Engineer: A phenylalanine sits on a loop at this site on the DUF192 domain-containing protein from Oxalobacteraceae, our target. The binder is an antibody Fv, numbered sequentially along each chain.

Target: MRHLSIDVPDTEAGRLELMIATSSIERMRGLLGRAALGPRQGMLLPKCGMIHTFGMAYPIDVVYLDRRNRVLKVSPALAPRRMDGHWRARSVLELAAGVAQACGIRPGCALALPGGGGR

Starting Fv: VH: QVQLVQSGAEVKKPGSSVKVSCKASGGFSNNYVVSWVRQAPGQGLEYLGEVLLIFDVTHYNKKFKGRVTITADKSTSTAYMELSSLRSEDTAVYYCARALLSIFDGSDKDYYWGQGTMVTVSS VL: DVVMTQSPLSLPVTLGQPASISCRSSQSLLGPNGNTYLNWFQQRPGQSPRRLIYKASTRDSGVPDRFSGSGSGTDFTLKISRVEAEDVGVYYCMQDTSNTLTFGQGTKLEIK

Computed backbone of the complex, before any changes:
């Protein structure tokens, strides 16, 4: 599991620490079986446009990103036992519930992730 | 318009297993969740578990401690629930229920129930 | 597991009069975005359950206007503005905010 620290649109909110799902198994499992994310933690699922929360013990924020890492959609506080997605998404960022708002992450924002704009 | 048709009533001995089927007349979409709920005579509703068809992901009520197995066959539009190590307390009507998940707001839609399957466990 | 508690458990009602059923959850079903994962089901004698209300207050397709749901957080109410003979049965609240779905004990509605 690779790790990355990124700046967020609300510069007063500090940085996010991301776990990056680098294998197909890690992408399929996501946060399943892991401790709850902290307020500055997230999981990035590359090559992903749809997720589910079956088996999760807590709600999460789900952020859908296009090829240029622009935010297409934010599904805030997605409850367990749900399915969610976006047809244009190329990656998904999972955050603790409330963190997307706290970090100023909203549709139209561009996130400072590797491979955005420069690739 | 959707009908969920379940297999017929069964009489079982303690210690055996039962497998109940649930066929959707309109087919199974990938976005369906099939849940299983039982009702003992004169009692309320009790959740057993469910399967999310698109990812073949299951969840079970911990109360049953691995006695419940839920599967689905999309080619036949049929879900199955198997309950093992049967006891007299497992005598109940077993229902399947199907919901179509909305991928935009995470809500369950079009919640429909099968007709129920009576399972009697007698010593 | 989220515990769902209904009251009353038995509700005799005169035809044409209103009825009210309460449901309380052991933890909040209200998300920060206003989504509330509380459902109401009706089970007529000898029949399978039928969903009446989802998201606390939204009527399911084909459910008459005399049924309404309200409440938020942990306290919820199902109301029938004028009870009809066909409303006889048992009513259940159910939460689906967690992976294990849990039901209230049921409220038996009878015509007196």
């Amino acid at each position: 599991m690779r790790h990355l620290s990124i700046d967020v649109p609300d510069t007063e909110a500090g940085r996010l620490e991301l776990m990056i799902a680098t294998s197909s198994i890690e992408r399929m499992r996501g946060l399943l079986g892991r401790a709850a994310l902290g307020p500055r933690q997230g999981m990035l699922l590359p090559k992903c446009g749809m997720i589910h929360t079956f088996g999760m013990a807590y709600p999460i924020d789900v952020v859908y990103l296009d090829r240029r890492n622009r935010v297409l959609k934010v599904s805030p506080a997605l409850a367990p036992r749900r399915m969610d997605g976006h047809w244009r998404a190329r990656s998904v960022l999972e955050l603790a519930a409330g963190v997307a708002q706290a970090c100023g992450i909203r549709p139209g924002c561009a996130l400072a992730l590797p491979g955005g704009g420069g690739r | 318009q959707v009908q969920l048709v379940q297999s017929g009533a069964e009489v079982k001995k303690p210690g055996s297993s039962v497998k109940v089927s649930c066929k959707a007349s309109g087919g199974f979409s990938n976005n369906y969740v099939v849940s299983w709920v039982r009702q003992a005579p004169g009692q309320g509703l009790e959740y057993l578990g469910e399967v999310l068809l698109i990812f073949d992901v299951t969840h079970y009520n911990k109360k049953f401690k691995g006695r419940v197995t839920i599967t689905a066959d999309k080619s036949t539009s049929t879900a199955y629930m198997e309950l093992s190590s049967l006891r007299s307390e497992d005598t109940a009507v077993y229902y399947c229920a199907r919901a179509l998940l909305s991928i935009f707001d995470g809500s369950d839609k079009d919640y429909y129930w099968g007709q129920g399957t009576m399972v009697t466990v007698s010593s | 597991d989220v515990v769902m508690t209904q009251s009353p458990l038995s509700l005799p009602v005169t035809l044409g009069q209103p009825a009210s059923i309460s449901c309380r959850s052991s933890q909040s079903l209200l998300g920060p975005n206003g989504n509330t994962y509380l459902n109401w089901f009706q089970q007529r004698p000898g029949q399978s359950p039928r969903r009446l209300i989802y998201k606390a207050s939204t009527r399911d397709s084909g459910v008459p206007d005399r049924f309404s749901g309200s409440g938020s957080g942990t306290d919820f109410t199902l109301k029938i503005s004028r009870v009809e003979a066909e409303d006889v049965g048992v009513y259940y609240c159910m939460q689906d905010t967690s992976n294990t779905l849990t039901f209230g004990q049921g409220t038996k509605l009878e015509i007196k």

Analyst: Every structure and binding effect I describe is computed, not measured. Each variant is compared with the reference, the best design up to that point.

Engineer: What does light L101->D do in CDR-L3?

Analyst: Predicted binding is reduced. The leucine rests against target R81. Aspartate might seem a natural partner for arginine, but the variant has no reliable modelled pose, so lost nonpolar packing is only a possible cause.

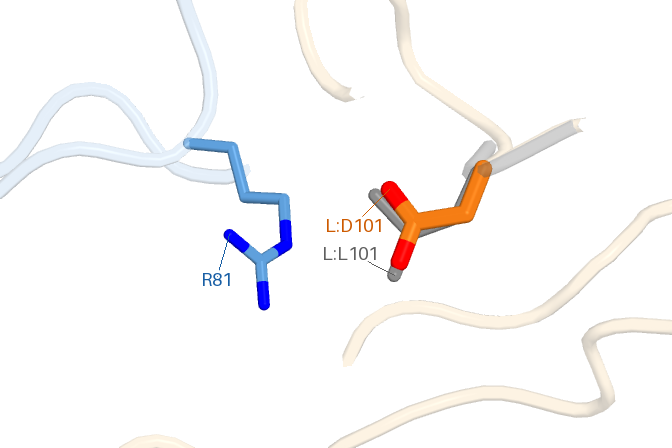
Light L101->D overlaid on the earlier pose near target R81, with the old side chain gray, the new one orange and target residues blue. Throughout, dashed lines are the polar contacts of just the one model drawn; the text follows the consensus of the predictions, so the two can differ.

Engineer: And heavy I54->V in CDR-H2?

Analyst: Predicted binding is unchanged. Isoleucine packs against target M83, which the shorter valine only grazes. Heavy F55 gains contact with target I51, perhaps compensating. The reference keeps isoleucine.

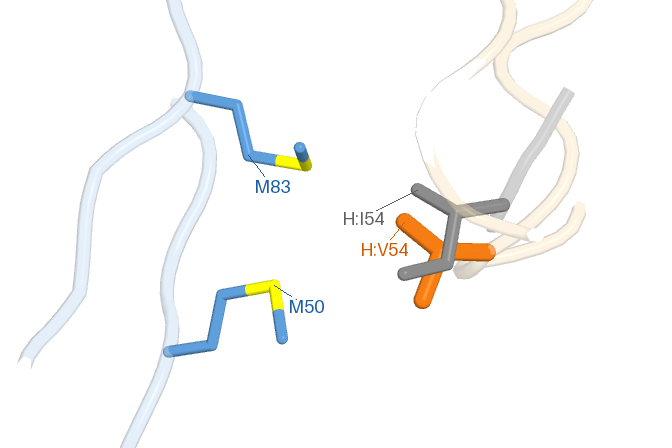
Heavy I54->V with target M50 and M83.

Engineer: What about heavy F104->G / light T97->S?

Analyst: This is a better predicted binder and becomes the reference. In CDR-H3, the phenylalanine has no stable target contact, whereas glycine makes a backbone hydrogen bond to target D84, possibly because the loop can bend closer. In CDR-L3, threonine brushes target A79 and P80, and serine only P80. Heavy F55 and V57 gain packing on target I51 and F54 respectively, while light D96 loses its salt bridge to target R81. Neither substitution can be credited alone.

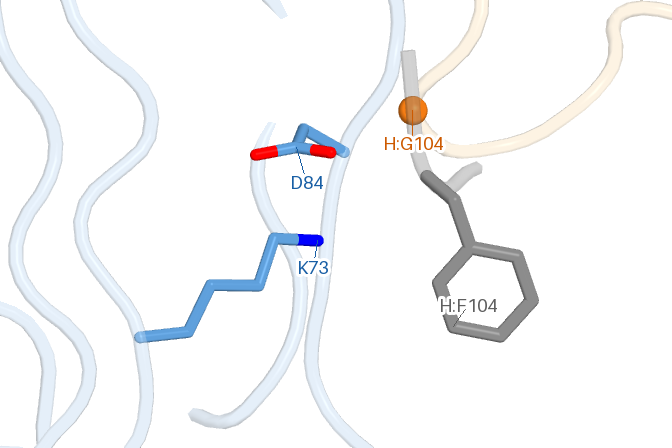
Heavy F104->G with target K73 and D84.

Engineer: How does heavy L52->E fare?

Analyst: Predicted binding is greatly reduced. This CDR-H2 leucine lies against target H52 and F54, and with glutamate the complex cannot be placed with confidence. Those rings probably suit a compact hydrophobic neighbor better than a charge that must shed water.

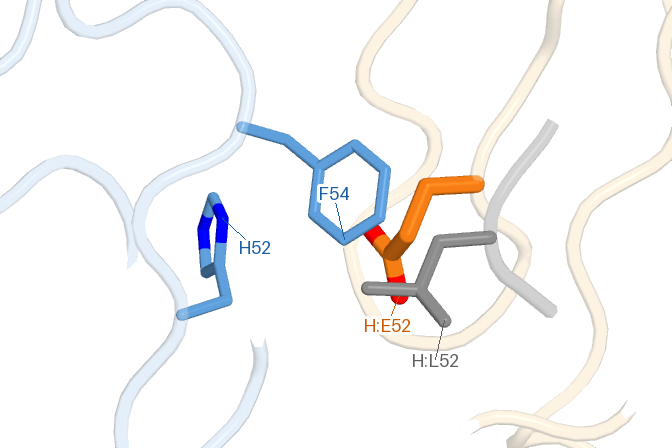
Heavy L52->E with target H52 and F54.

Engineer: And heavy L101->V in CDR-H3?

Analyst: Predicted binding stays about the same, so leucine remains. Valine keeps the contact with target F54 and trades target R82 for M83. Heavy G104 gains a backbone hydrogen bond with that methionine, but heavy N31 loses contact with it, and heavy F55 leaves target M50 and I51. The gains and losses may cancel.

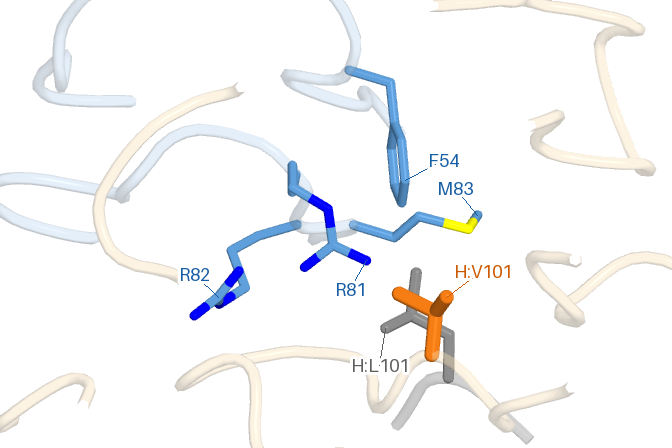
Heavy L101->V with target F54, R81, R82 and M83.

Engineer: What happens with light P32->G in CDR-L1?

Analyst: Predicted binding is improved, and glycine is carried forward. Proline leans on target A77, while glycine forms a backbone-to-backbone hydrogen bond with it. Glycine has the amide hydrogen and flexibility that proline lacks, and either could permit this pairing. That apparently outweighs the packing lost by heavy F55 on target I51 and by heavy V57 on target F54.

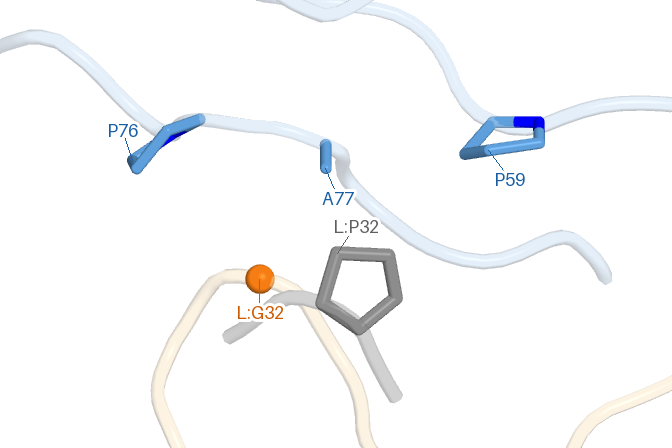
Light P32->G with target P59, P76 and A77.

Engineer: How about light D96->Q in CDR-L3?

Analyst: It is a poorer predicted binder. Glutamine preserves the backbone hydrogen bond to target R82 but, being neutral, loses the salt bridge to it. Heavy D108 picks up a salt bridge with target R81, which seemingly cannot replace a negative charge at light position 96.

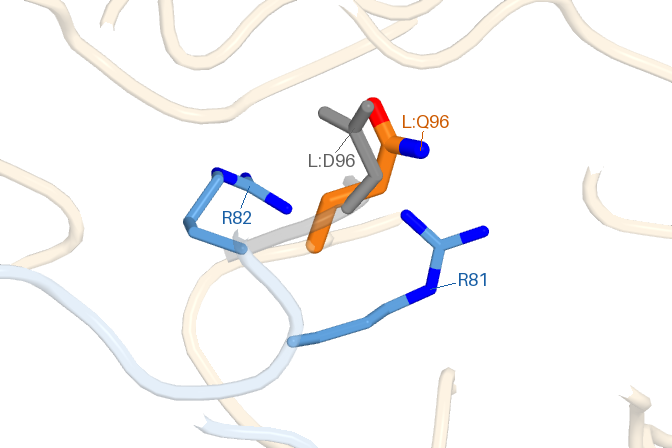
Light D96->Q with target R81 and R82.

Engineer: What comes of light G32->Y / light S97->W?

Analyst: Predicted binding is sharply reduced. Tyrosine lies against target P76 and A77, but the backbone hydrogen bond to A77 is gone. Tryptophan presses on target P59 and P80, where serine only skims A79, P80 and R82. Heavy L101 also loses target M83. The bulky rings may hold the binder away from its earlier fit, though their separate effects are unknown.

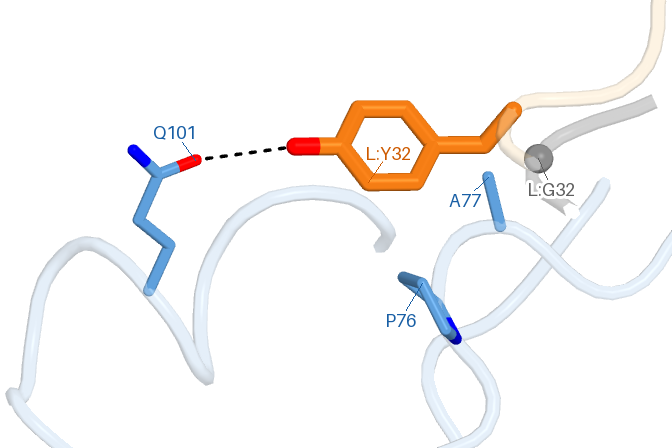
Light G32->Y with target P76, A77 and Q101.

Engineer: And heavy L101->V on the current reference?

Analyst: Here predicted binding is improved, and valine joins the reference. Both side chains touch target F54 and M83, so the local contacts don't explain it. Elsewhere, light D96 regains its salt bridge with target R81, and light N99 adds packing against target M56. Only light P32->G separates this variant from the earlier valine variant, suggesting that the loops influence each other's fit.

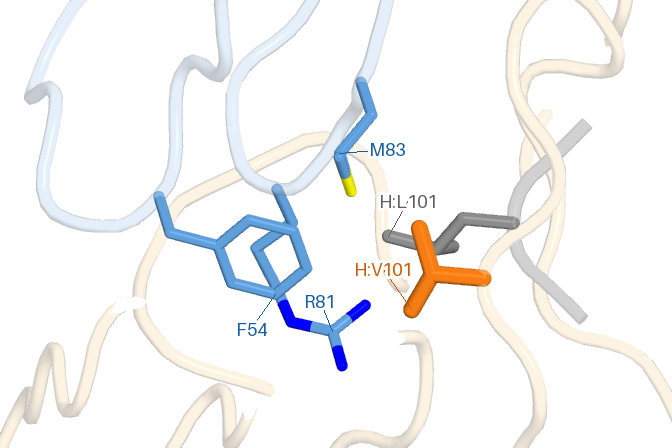
Heavy L101->V with target F54, R81 and M83.

Engineer: What does heavy F55->N do in CDR-H2?

Analyst: It gives a much poorer predicted binder. Phenylalanine packs against target H52, and asparagine hydrogen-bonds to it instead. Light N99 also loses both its packing and its hydrogen bond with target G55. A polar bond that competes with water is probably a poor exchange for the ring's broad surface.

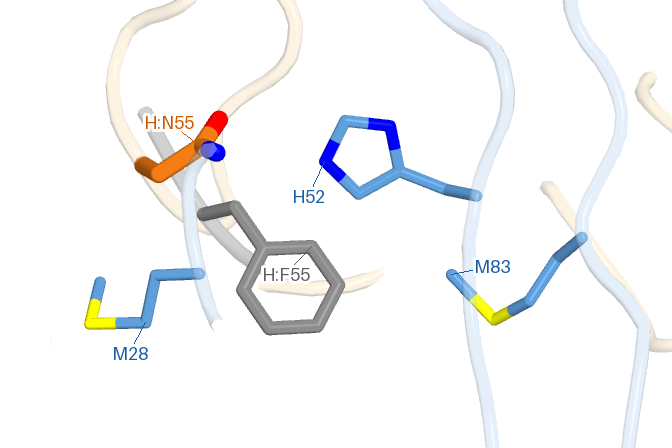
Heavy F55->N with target M28, H52 and M83.

Engineer: What about heavy L52->Y / light G32->V?

Analyst: Predicted binding is greatly reduced. In the reference, leucine meets target H52 and F54, and glycine pairs with the backbone of target A77. The variant yields no trustworthy pose. Both replacements are larger, so crowding is plausible, but either could be responsible.

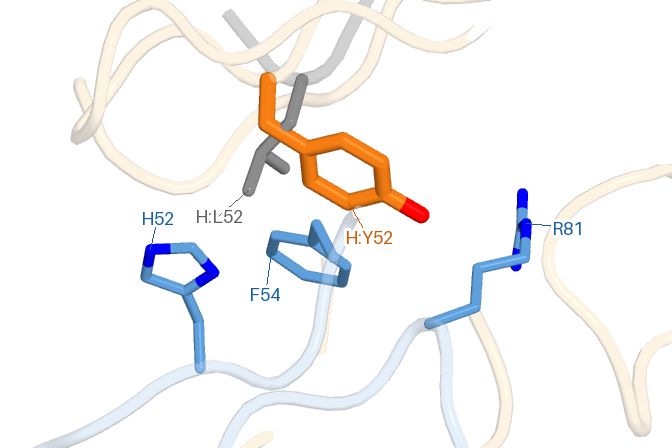
Heavy L52->Y with target H52, F54 and R81.

Engineer: And heavy V101->I / heavy S107->G, both in CDR-H3?

Analyst: They leave predicted binding essentially unchanged, and neither is kept. Isoleucine covers target F54 and M83 as valine does, and heavy position 107 has no lasting contact either way. A new salt bridge between heavy D105 and target R82 brings no evident net benefit.

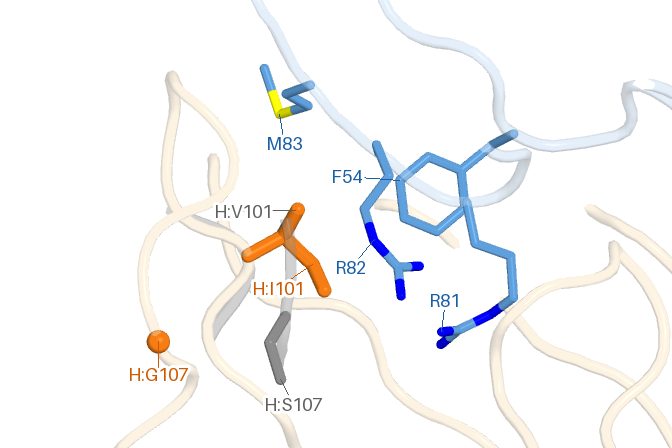
Heavy V101->I / heavy S107->G with target F54, R81, R82 and M83.

Engineer: How does heavy G106->D fare in that loop?

Analyst: It is a comparable predicted binder, so glycine stays. Neither residue engages the target steadily, which may be why the charge is tolerated. Heavy I54 loses contact with target M83 at little apparent cost.

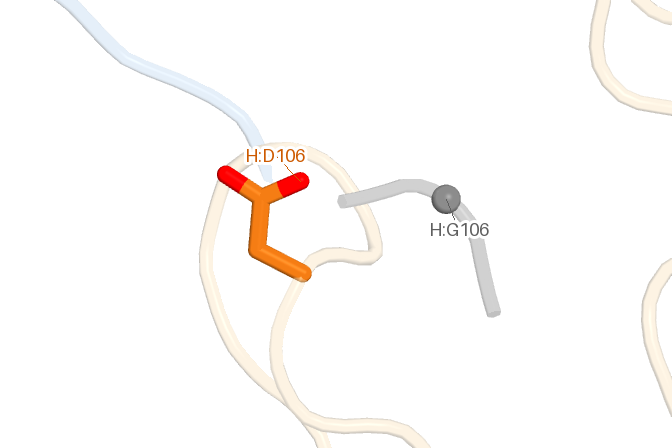
Heavy G106->D, with the old binder overlaid on the new pose and no target residue near enough to draw.

Engineer: What happens with light D96->P?

Analyst: Predicted binding is reduced. Aspartate forms salt bridges with target R81 and R82 and a backbone hydrogen bond to R82, whereas proline offers only a backbone hydrogen bond to R81. Light Y37 also loses target A79, and light N99 its hydrogen bond to target G55. As with glutamine, the missing charge is a likely cause, and proline's rigidity may contribute.

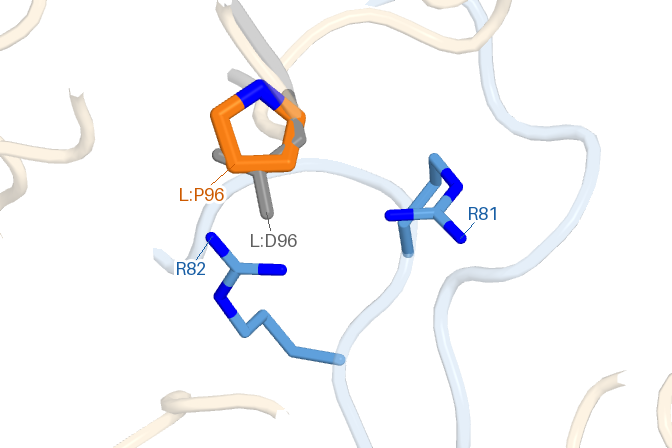
Light D96->P with target R81 and R82.

Engineer: Which design is best overall?

Analyst: The one carrying heavy L101->V / heavy F104->G / light P32->G / light T97->S. It is a far better predicted binder than the start, with a confidently modelled interface.

Its sequence: VH: QVQLVQSGAEVKKPGSSVKVSCKASGGFSNNYVVSWVRQAPGQGLEYLGEVLLIFDVTHYNKKFKGRVTITADKSTSTAYMELSSLRSEDTAVYYCARALVSIGDGSDKDYYWGQGTMVTVSS VL: DVVMTQSPLSLPVTLGQPASISCRSSQSLLGGNGNTYLNWFQQRPGQSPRRLIYKASTRDSGVPDRFSGSGSGTDFTLKISRVEAEDVGVYYCMQDSSNTLTFGQGTKLEIK

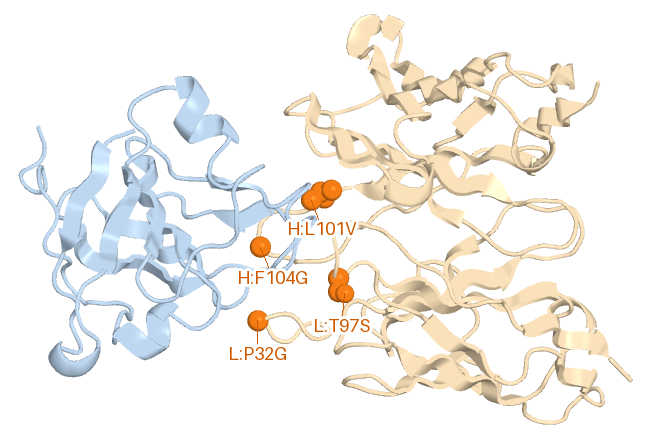
The whole final complex, with the target pale blue, the binder pale orange and side chains that differ from the start as orange spheres.

Engineer: So what does this target want from a binder?

Analyst: The predictions favor hydrophobic cover for target H52, F54 and M83: leucine at heavy 52, phenylalanine at heavy 55, and valine, or perhaps isoleucine, at heavy 101. At target R81 and R82, they favor aspartate at light 96 alongside leucine at light 101. Heavy E50 also pairs with target R81, heavy I103 covers target M50, M83 and D84, and light N99 bonds to the backbone of target G55 and M56, though no variant probes these positions.

Glycine appears useful where backbones meet: light 32 with target A77 and, less certainly, heavy 104 with target M83 in the final model. The predictions disfavor acidic residues at heavy 52 or light 101, a small polar residue at heavy 55, losing the charge at light 96, and adding bulk at light 32 together with light 97 or heavy 52.